The target is a GST N-terminal domain-containing protein from Actinomycetota.

Target sequence: MLELFQTEWCPGSRRIRQRLTELGLDYLNHQVPVEREQRTLLFGLTGSDTVPTLLLEDGSALVGEEEILAYLERHYDESEQADAHRAKAAKARRRYLEEECGCSPLLTH

Starting nanobody, numbered sequentially along the chain: QLQLVESGGGLVQAGGSMRLSCAASRNVDDSYIGWHRQAPGKQRELVAKIYGGRTYIADSVKGRFTISRDNTKNTVYLQMNSLKVEDTAVYYCAAVDLEEDEIYWGQGTQVTVSS

Structure prediction before any mutation:
Amino acid sequence: MLELFQTEWCPGSRRIRQRLTELGLDYLNHQVPVEREQRTLLFGLTGSDTVPTLLLEDGSALVGEEEILAYLERHYDESEQADAHRAKAAKARRRYLEEECGCSPLLTH
Amino acid sequence: QLQLVESGGGLVQAGGSMRLSCAASRNVDDSYIGWHRQAPGKQRELVAKIYGGRTYIADSVKGRFTISRDNTKNTVYLQMNSLKVEDTAVYYCAAVDLEEDEIYWGQGTQVTVSS
């Protein structure tokens, strides 16, 4: 299982999540602290606090968006559904940013 | 709870060899085990890592350092050859357990390389 160390607000992390989806790859998502100095697990694992970082099944790690994208392009073909995933993402972004979302209120209020 | 105890450090002449040991208090087969070092005034850096049968060696020590494990003794070794004065540091063993989201550090062992 591929494992991705990332934050939800990092543009590089978002690009890798989208690329993994386009390739039809499942992965475990590891949220790391926003504060770089608190990323002690990632530092212990790789010697770096950089996100995104992709941990491969053999335990090796690809550190940074550029290295991850280069690896993915060499080793995987796009899924049959890649265009559909890109279209869904574009549609969702447009609706969220341009139209009011009909999101349910939080039930814990 | 995991305890890590480093041993094997000390004083060595440049060009010499030394082996560090990291003894774990329990089985660590499913953990990423790494050796880090911290020289005076510098940040701690990863120099070697082992997981299963795979190893990583930092570029700064590649060809001189190797890492290995003996699972029957729950021990990971760092073999350091062709030592240089710039290898002088406190060496720390670390274990990362991703299932428990835990990192464990040893207390460190001093390596001093004299010219």

All structures and outcomes here are computed predictions rather than laboratory measurements.

## Step 1: Trading hydroxyls

What does Y32F/L98Y do, removing a hydroxyl from the binder's CDR1 and adding a phenol ring to CDR3?

Prediction: The effect is negative. Neither the variant nor the starting design, our first template, can be placed reliably on the target, so contacts cannot explain why.

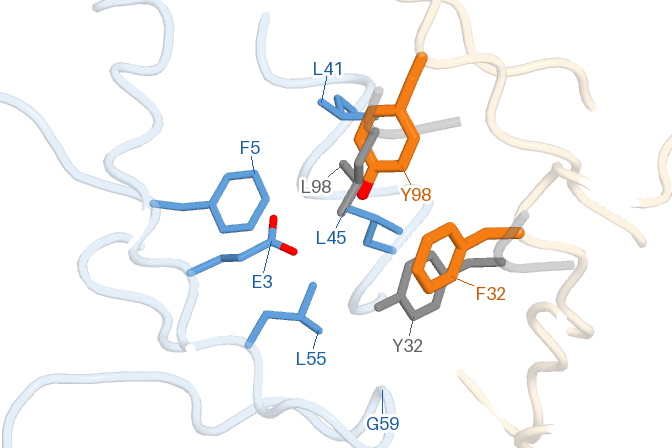
L98Y and Y32F (old side chains gray, new orange) with target Glu3, Phe5, Leu41, Leu45, Leu55 and Gly59 (blue). These views use one predicted model apiece and draw its polar contacts as dashes; the discussion ignores those that don't recur across predictions.

## Step 2: Smaller side chains

What if Y32T/I103V shrinks one side chain each in CDR1 and CDR3?

Prediction: This is a poorer predicted binder. Its placement stays uncertain, and neither change can be singled out.

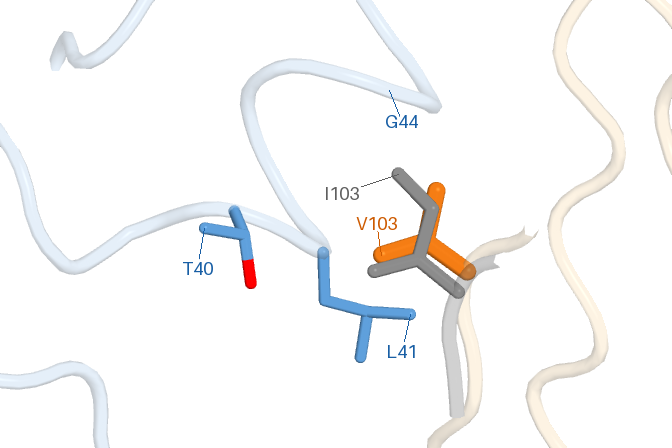
I103V with target Thr40, Leu41 and Gly44.

## Step 3: All three loops

How does Y32W/R54S/V96I fare, enlarging two side chains and removing a charge from CDR2?

Prediction: The predicted effect is negative, again without a dependable pose to interpret.

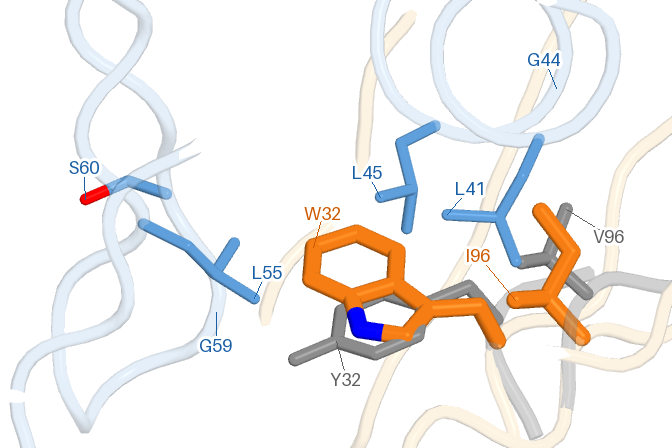
Y32W and V96I with target residues including Leu41, Leu45 and Gly59.

## Step 4: Two phenylalanines

K49I/L98F/D101F removes two charges and gives CDR3 two aromatic rings. Does that help?

Prediction: It makes a poorer predicted binder. The extra hydrophobic surface brings no well-defined binding mode.

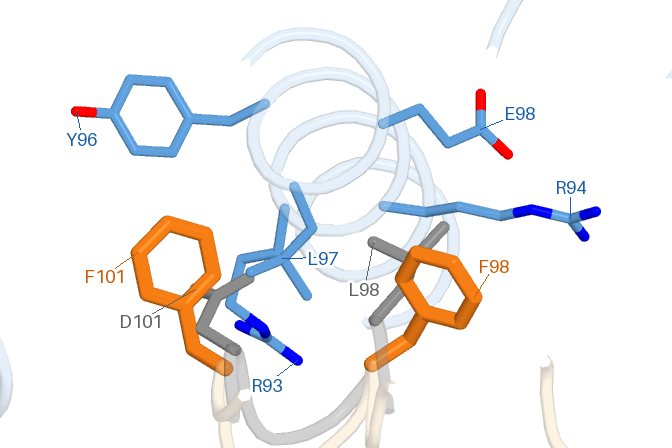
L98F and D101F with target Arg93, Arg94, Tyr96, Leu97 and Glu98, the old binder overlaid on the new pose.

## Step 5: Moving a charge

What follows from Y51F/R54I/L98K, which makes CDR2 less polar and moves a positive charge to CDR3?

Prediction: The effect is negative. No trustworthy contacts are available to explain it, and the starting design remains the template.

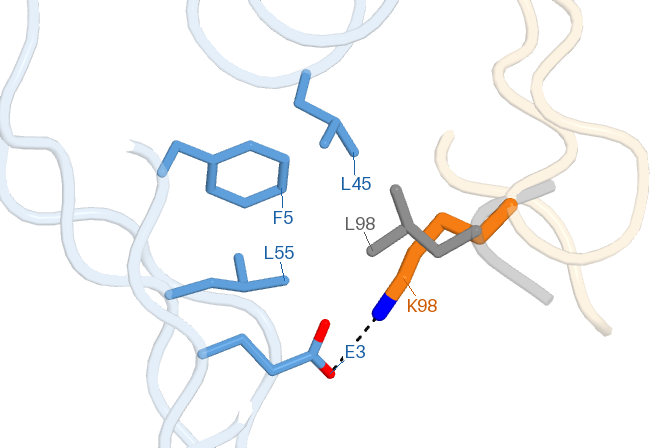
L98K with target Glu3, Phe5, Leu45 and Leu55.

## Step 6: Late in CDR3

D101L/I103V swaps an acid for leucine and trims an isoleucine. What do you expect?

Prediction: This is a better predicted binder and becomes the template. Where placement was uncertain, there is now a defined interface: binder Leu101 rests against target Leu41, and binder Val103 against target Thr40 and Leu41.

Nonpolar side chains plausibly suit this helical leucine, shielding it from water. I103V also appeared in step 2, so it is no guarantee of improvement, and neither change is tested alone.

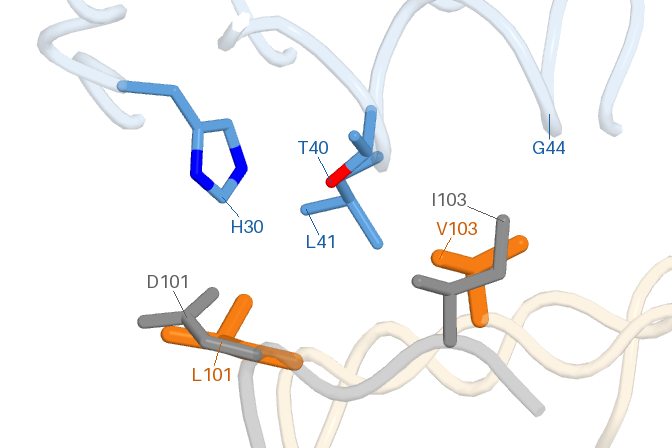
I103V and D101L with target His30, Thr40, Leu41 and Gly44.

## Step 7: Amides in CDR2

What happens when G53V/R54N/Y56N puts a valine and two asparagines into CDR2?

Prediction: The predicted effect is positive, and all three changes carry forward. Binder Tyr56 had no consistent contact, whereas Asn56 touches target Ser60 and hydrogen-bonds to its backbone. Binder Asn54 stays against target Asp58 but loses the salt bridge that Arg54 made. Position 53 has no stable partner before or after, while binder Trp105 gains contact with target Gly44.

A short amide suits exposed backbone, so the new contacts may outweigh the lost salt bridge.

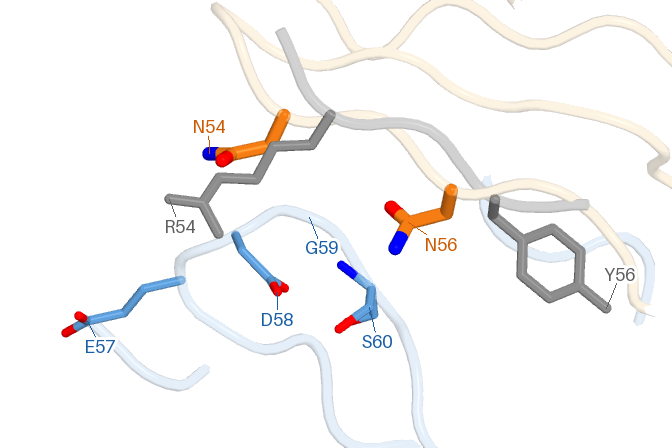
Y56N and R54N with target Glu57, Asp58, Gly59 and Ser60.

## Step 8: Threonine and histidine

Does V28T/Y51H, adding a hydroxyl in CDR1 and shrinking a ring in CDR2, make a difference?

Prediction: Yes, a better predicted binder results and becomes the template. Binder Tyr51 grazed target Glu57, but His51 makes no lasting contact, nor does either residue at position 28. Binder Tyr32 also loses contact with target Gly59. These losses do not explain the gain.

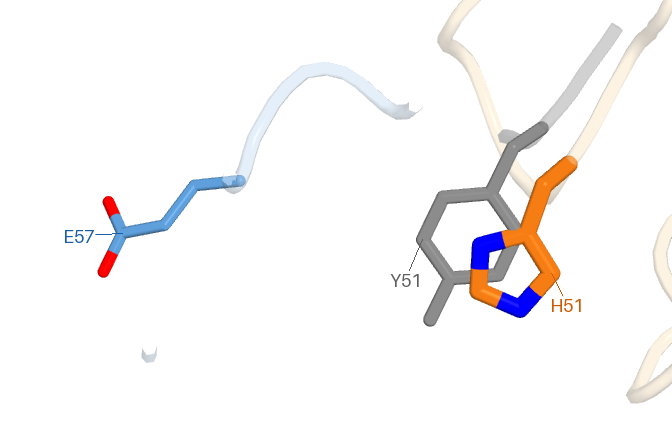
Y51H with target Glu57.

## Step 9: Branched side chains

What about D29I/I33V/E99I, which turns two acids into isoleucines and shortens binder Ile33?

Prediction: The effect is neutral, so the template stays. None of these positions consistently engages the target, which probably leaves the new isoleucines nothing to cover.

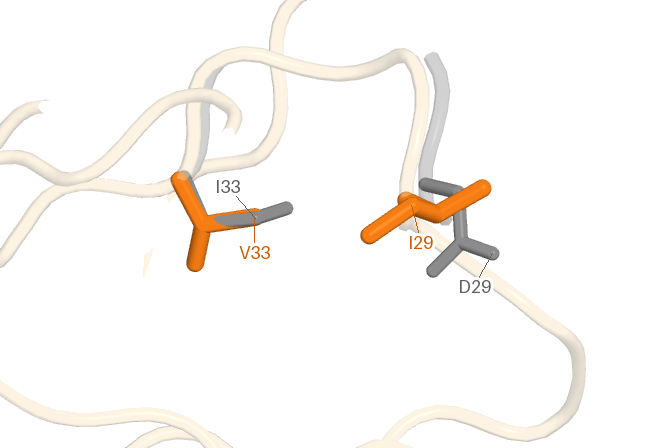
D29I and I33V, with no target residue near enough to draw.

## Step 10: Replacing isoleucines

How does I33V/I57Y compare, pairing that same shortening with a tyrosine in CDR2?

Prediction: Predicted binding is about the same, and neither change is kept. Old and new residues alike lack a regular target partner.

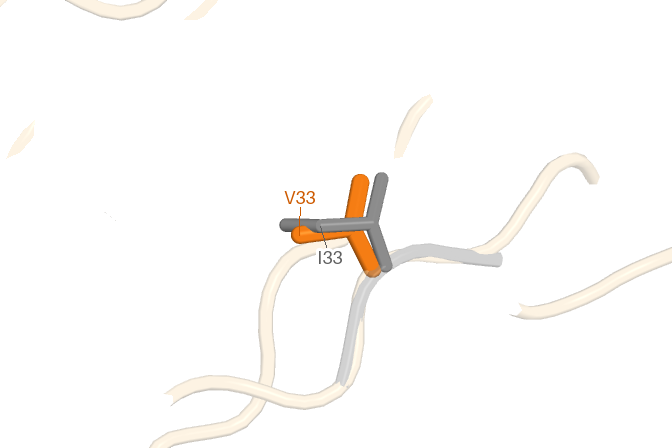
I33V, with no target residue in drawing range.

## Step 11: Rings and a leucine

S31Y/I33V/D97H/E100L alters CDR1 and removes two acids from CDR3. Which way does it go?

Prediction: The predicted effect is positive, giving a new template. Binder His97 only brushes target Leu41, as Asp97 did, and the other three positions still make no sustained contact. Elsewhere, binder Leu98 gains packing against target Leu45, while binder Lys49 loses its hydrogen bond to that residue's backbone.

The benefit may be indirect, with CDR3 settling more closely onto the target's hydrophobic surface, but no single change can take the credit.

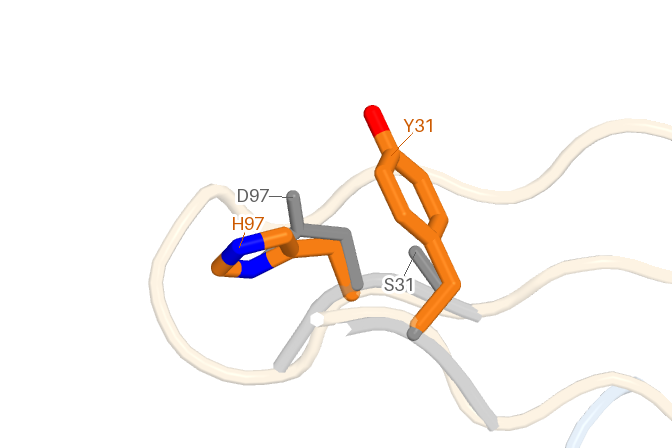
D97H and S31Y, with no target residue close enough to show.

## Step 12: Relocating acids

What does D29G/V53T/N54D/L101E do, taking an acid from CDR1 and adding one each to CDR2 and CDR3?

Prediction: Its effect is neutral, and the template holds. Binder Asp54 meets target Asp58 as Asn54 did, despite the like charges. Binder Glu101 merely skims target Leu41, where Leu101 packed, and binder Leu98 loses contact with target Leu45. The contacts leave unclear why this costs so little.

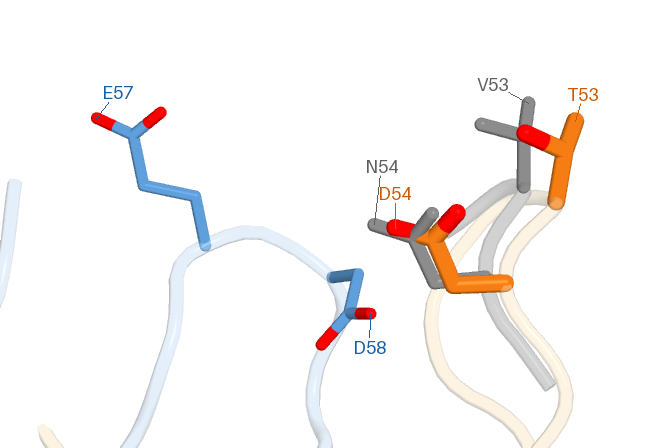
N54D and V53T with target Glu57 and Asp58.

## Step 13: Charges in CDR3

D29G/I57Y/E99K/L101E includes a charge reversal and a new acid in CDR3. Does the balance shift?

Prediction: No, predicted binding stays level and the template is retained. Binder Glu101 packs against target Leu41 as leucine did, perhaps through its methylene groups, although binder Val103 loses contact with that residue. Positions 29, 57 and 99 still have no steady partners.

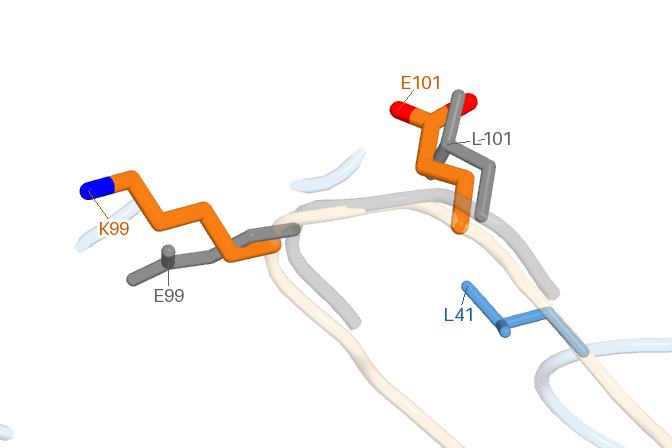
L101E and E99K with target Leu41.

## Step 14: Size and polarity

What if N54R/V96L/L98N/E102M restores the CDR2 arginine and reshapes three CDR3 side chains?

Prediction: This is a far poorer predicted binder and is set aside. In the template, binder Val96 sits against target Leu41, Gly44 and Leu45, and binder Leu98 against target Phe5, Leu41 and Leu45. Binder Asn54 meets target Asp58, and binder Glu102 grazes target Leu41. The variant has no reliable pose at all.

Leu96 may crowd a snug fit, and polar Asn98 may be ill suited to a hydrophobic patch. Arg54 seems a less likely cause, having been compatible with the step 6 pose, but the four changes are not separated.

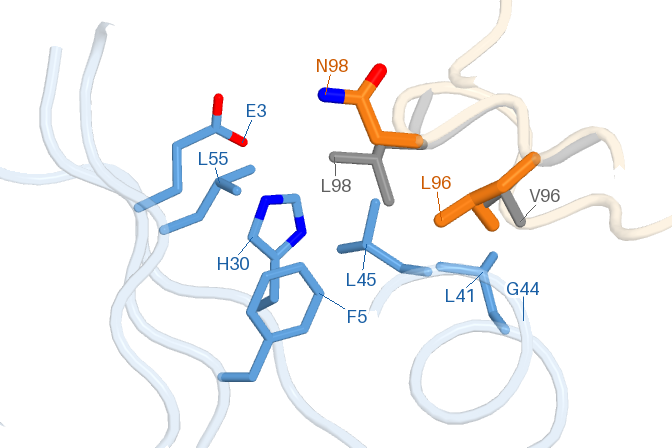
V96L and L98N overlaid on the template's pose, with target residues including Phe5, Leu41, Gly44 and Leu45.

## Step 15: Leucine and glutamate

V53T/I57Y/E99L/L101E adds hydroxyls to CDR2 and exchanges two CDR3 residues. What is the result?

Prediction: The predicted effect is neutral, leaving the template in place. Binder Glu101 preserves leucine's contact with target Leu41, and the other positions gain no persistent contact.

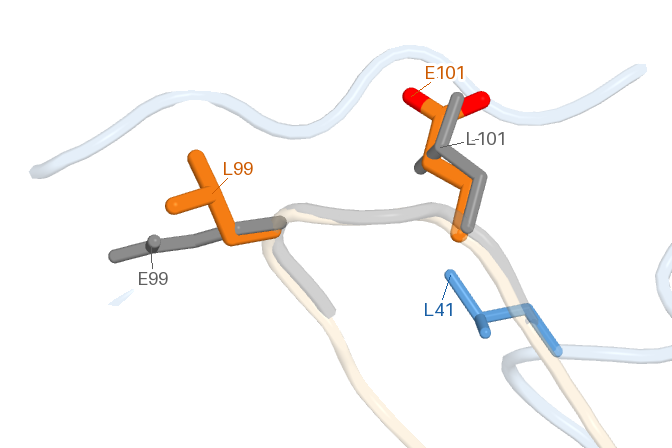
L101E and E99L with target Leu41.

## Step 16: Tyrosine and asparagine

How does I57Y/H97N fare, adding a ring to CDR2 and removing one from CDR3?

Prediction: It is a comparable predicted binder and is not adopted. Binder Asn97 touches target Leu41 as lightly as histidine did, and position 57 remains unengaged.

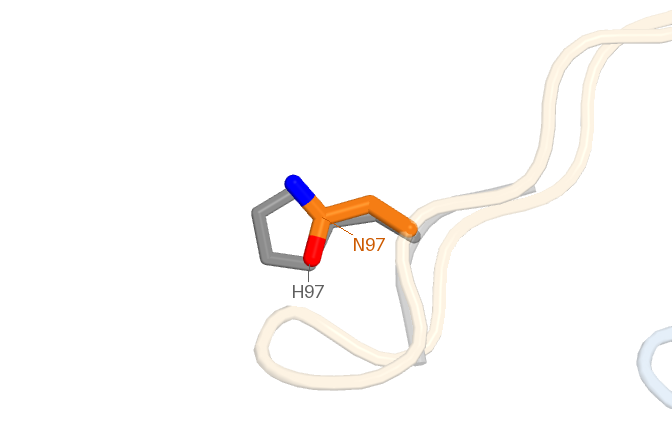
H97N, with no target residue near enough to appear.

## Step 17: Recombining changes

Do familiar changes behave differently when combined as I57Y/H97N/E99K/L101E?

Prediction: The effect is again neutral, and the template stands. Target Leu41 keeps its packing with binder position 101 and its glancing contact with 97, while binder positions 57 and 99 find no stable partner.

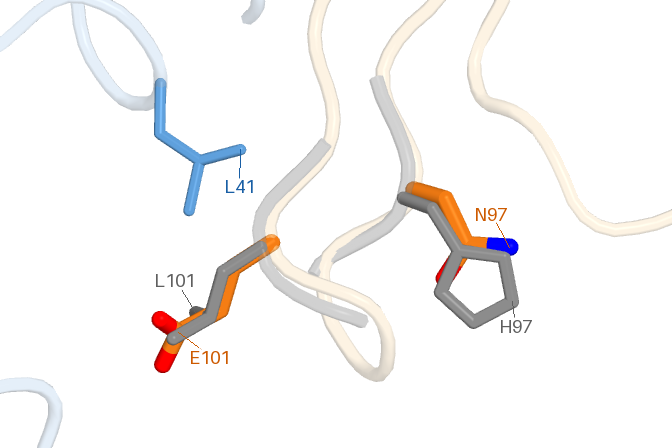
L101E and H97N with target Leu41.

## What the target wants

The best design is the step 11 template, a far better predicted binder than the start, with a confidently modelled interface. It carries D101L/I103V, G53V/R54N/Y56N, V28T/Y51H and S31Y/I33V/D97H/E100L.

Final sequence: QLQLVESGGGLVQAGGSMRLSCAASRNTDDYYVGWHRQAPGKQRELVAKIHGVNTNIADSVKGRFTISRDNTKNTVYLQMNSLKVEDTAVYYCAAVHLELLEVYWGQGTQVTVSS

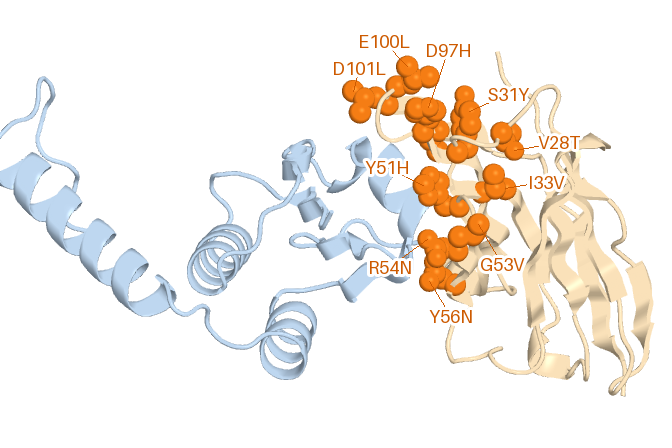
The final complex, with the target pale blue, the binder pale orange and side chains that differ from the start as orange spheres.

The predictions favor compact aliphatic side chains around target Leu41 and Leu45. Binder Val96 and Leu98 contact both, with Leu98 also reaching target Phe5. Binder Leu101 and Val103 cover target Leu41, and binder Tyr32 meets target Leu45. The framework extends this surface: binder Arg44 and Trp105 lie against target Phe43, binder Leu46 meets target Thr46, and binder His36 hydrogen-bonds to the backbone of target Gly44.

Along target Asp58 to Ser60, the predictions favor polar groups that can reach backbone. Binder Asn56 hydrogen-bonds to target Asp58 and Ser60, and binder Lys49 to target Gly59, with binder Asn54 packed alongside. A salt bridge to target Asp58 appears dispensable.

The predictions argue against disturbing binder Tyr32, Val96 or Leu98: every variant altering one fares worse, though always alongside other changes. Position 101 tolerates glutamate in the combinations tried, and changes at 29, 57 and 99 offer little expected gain.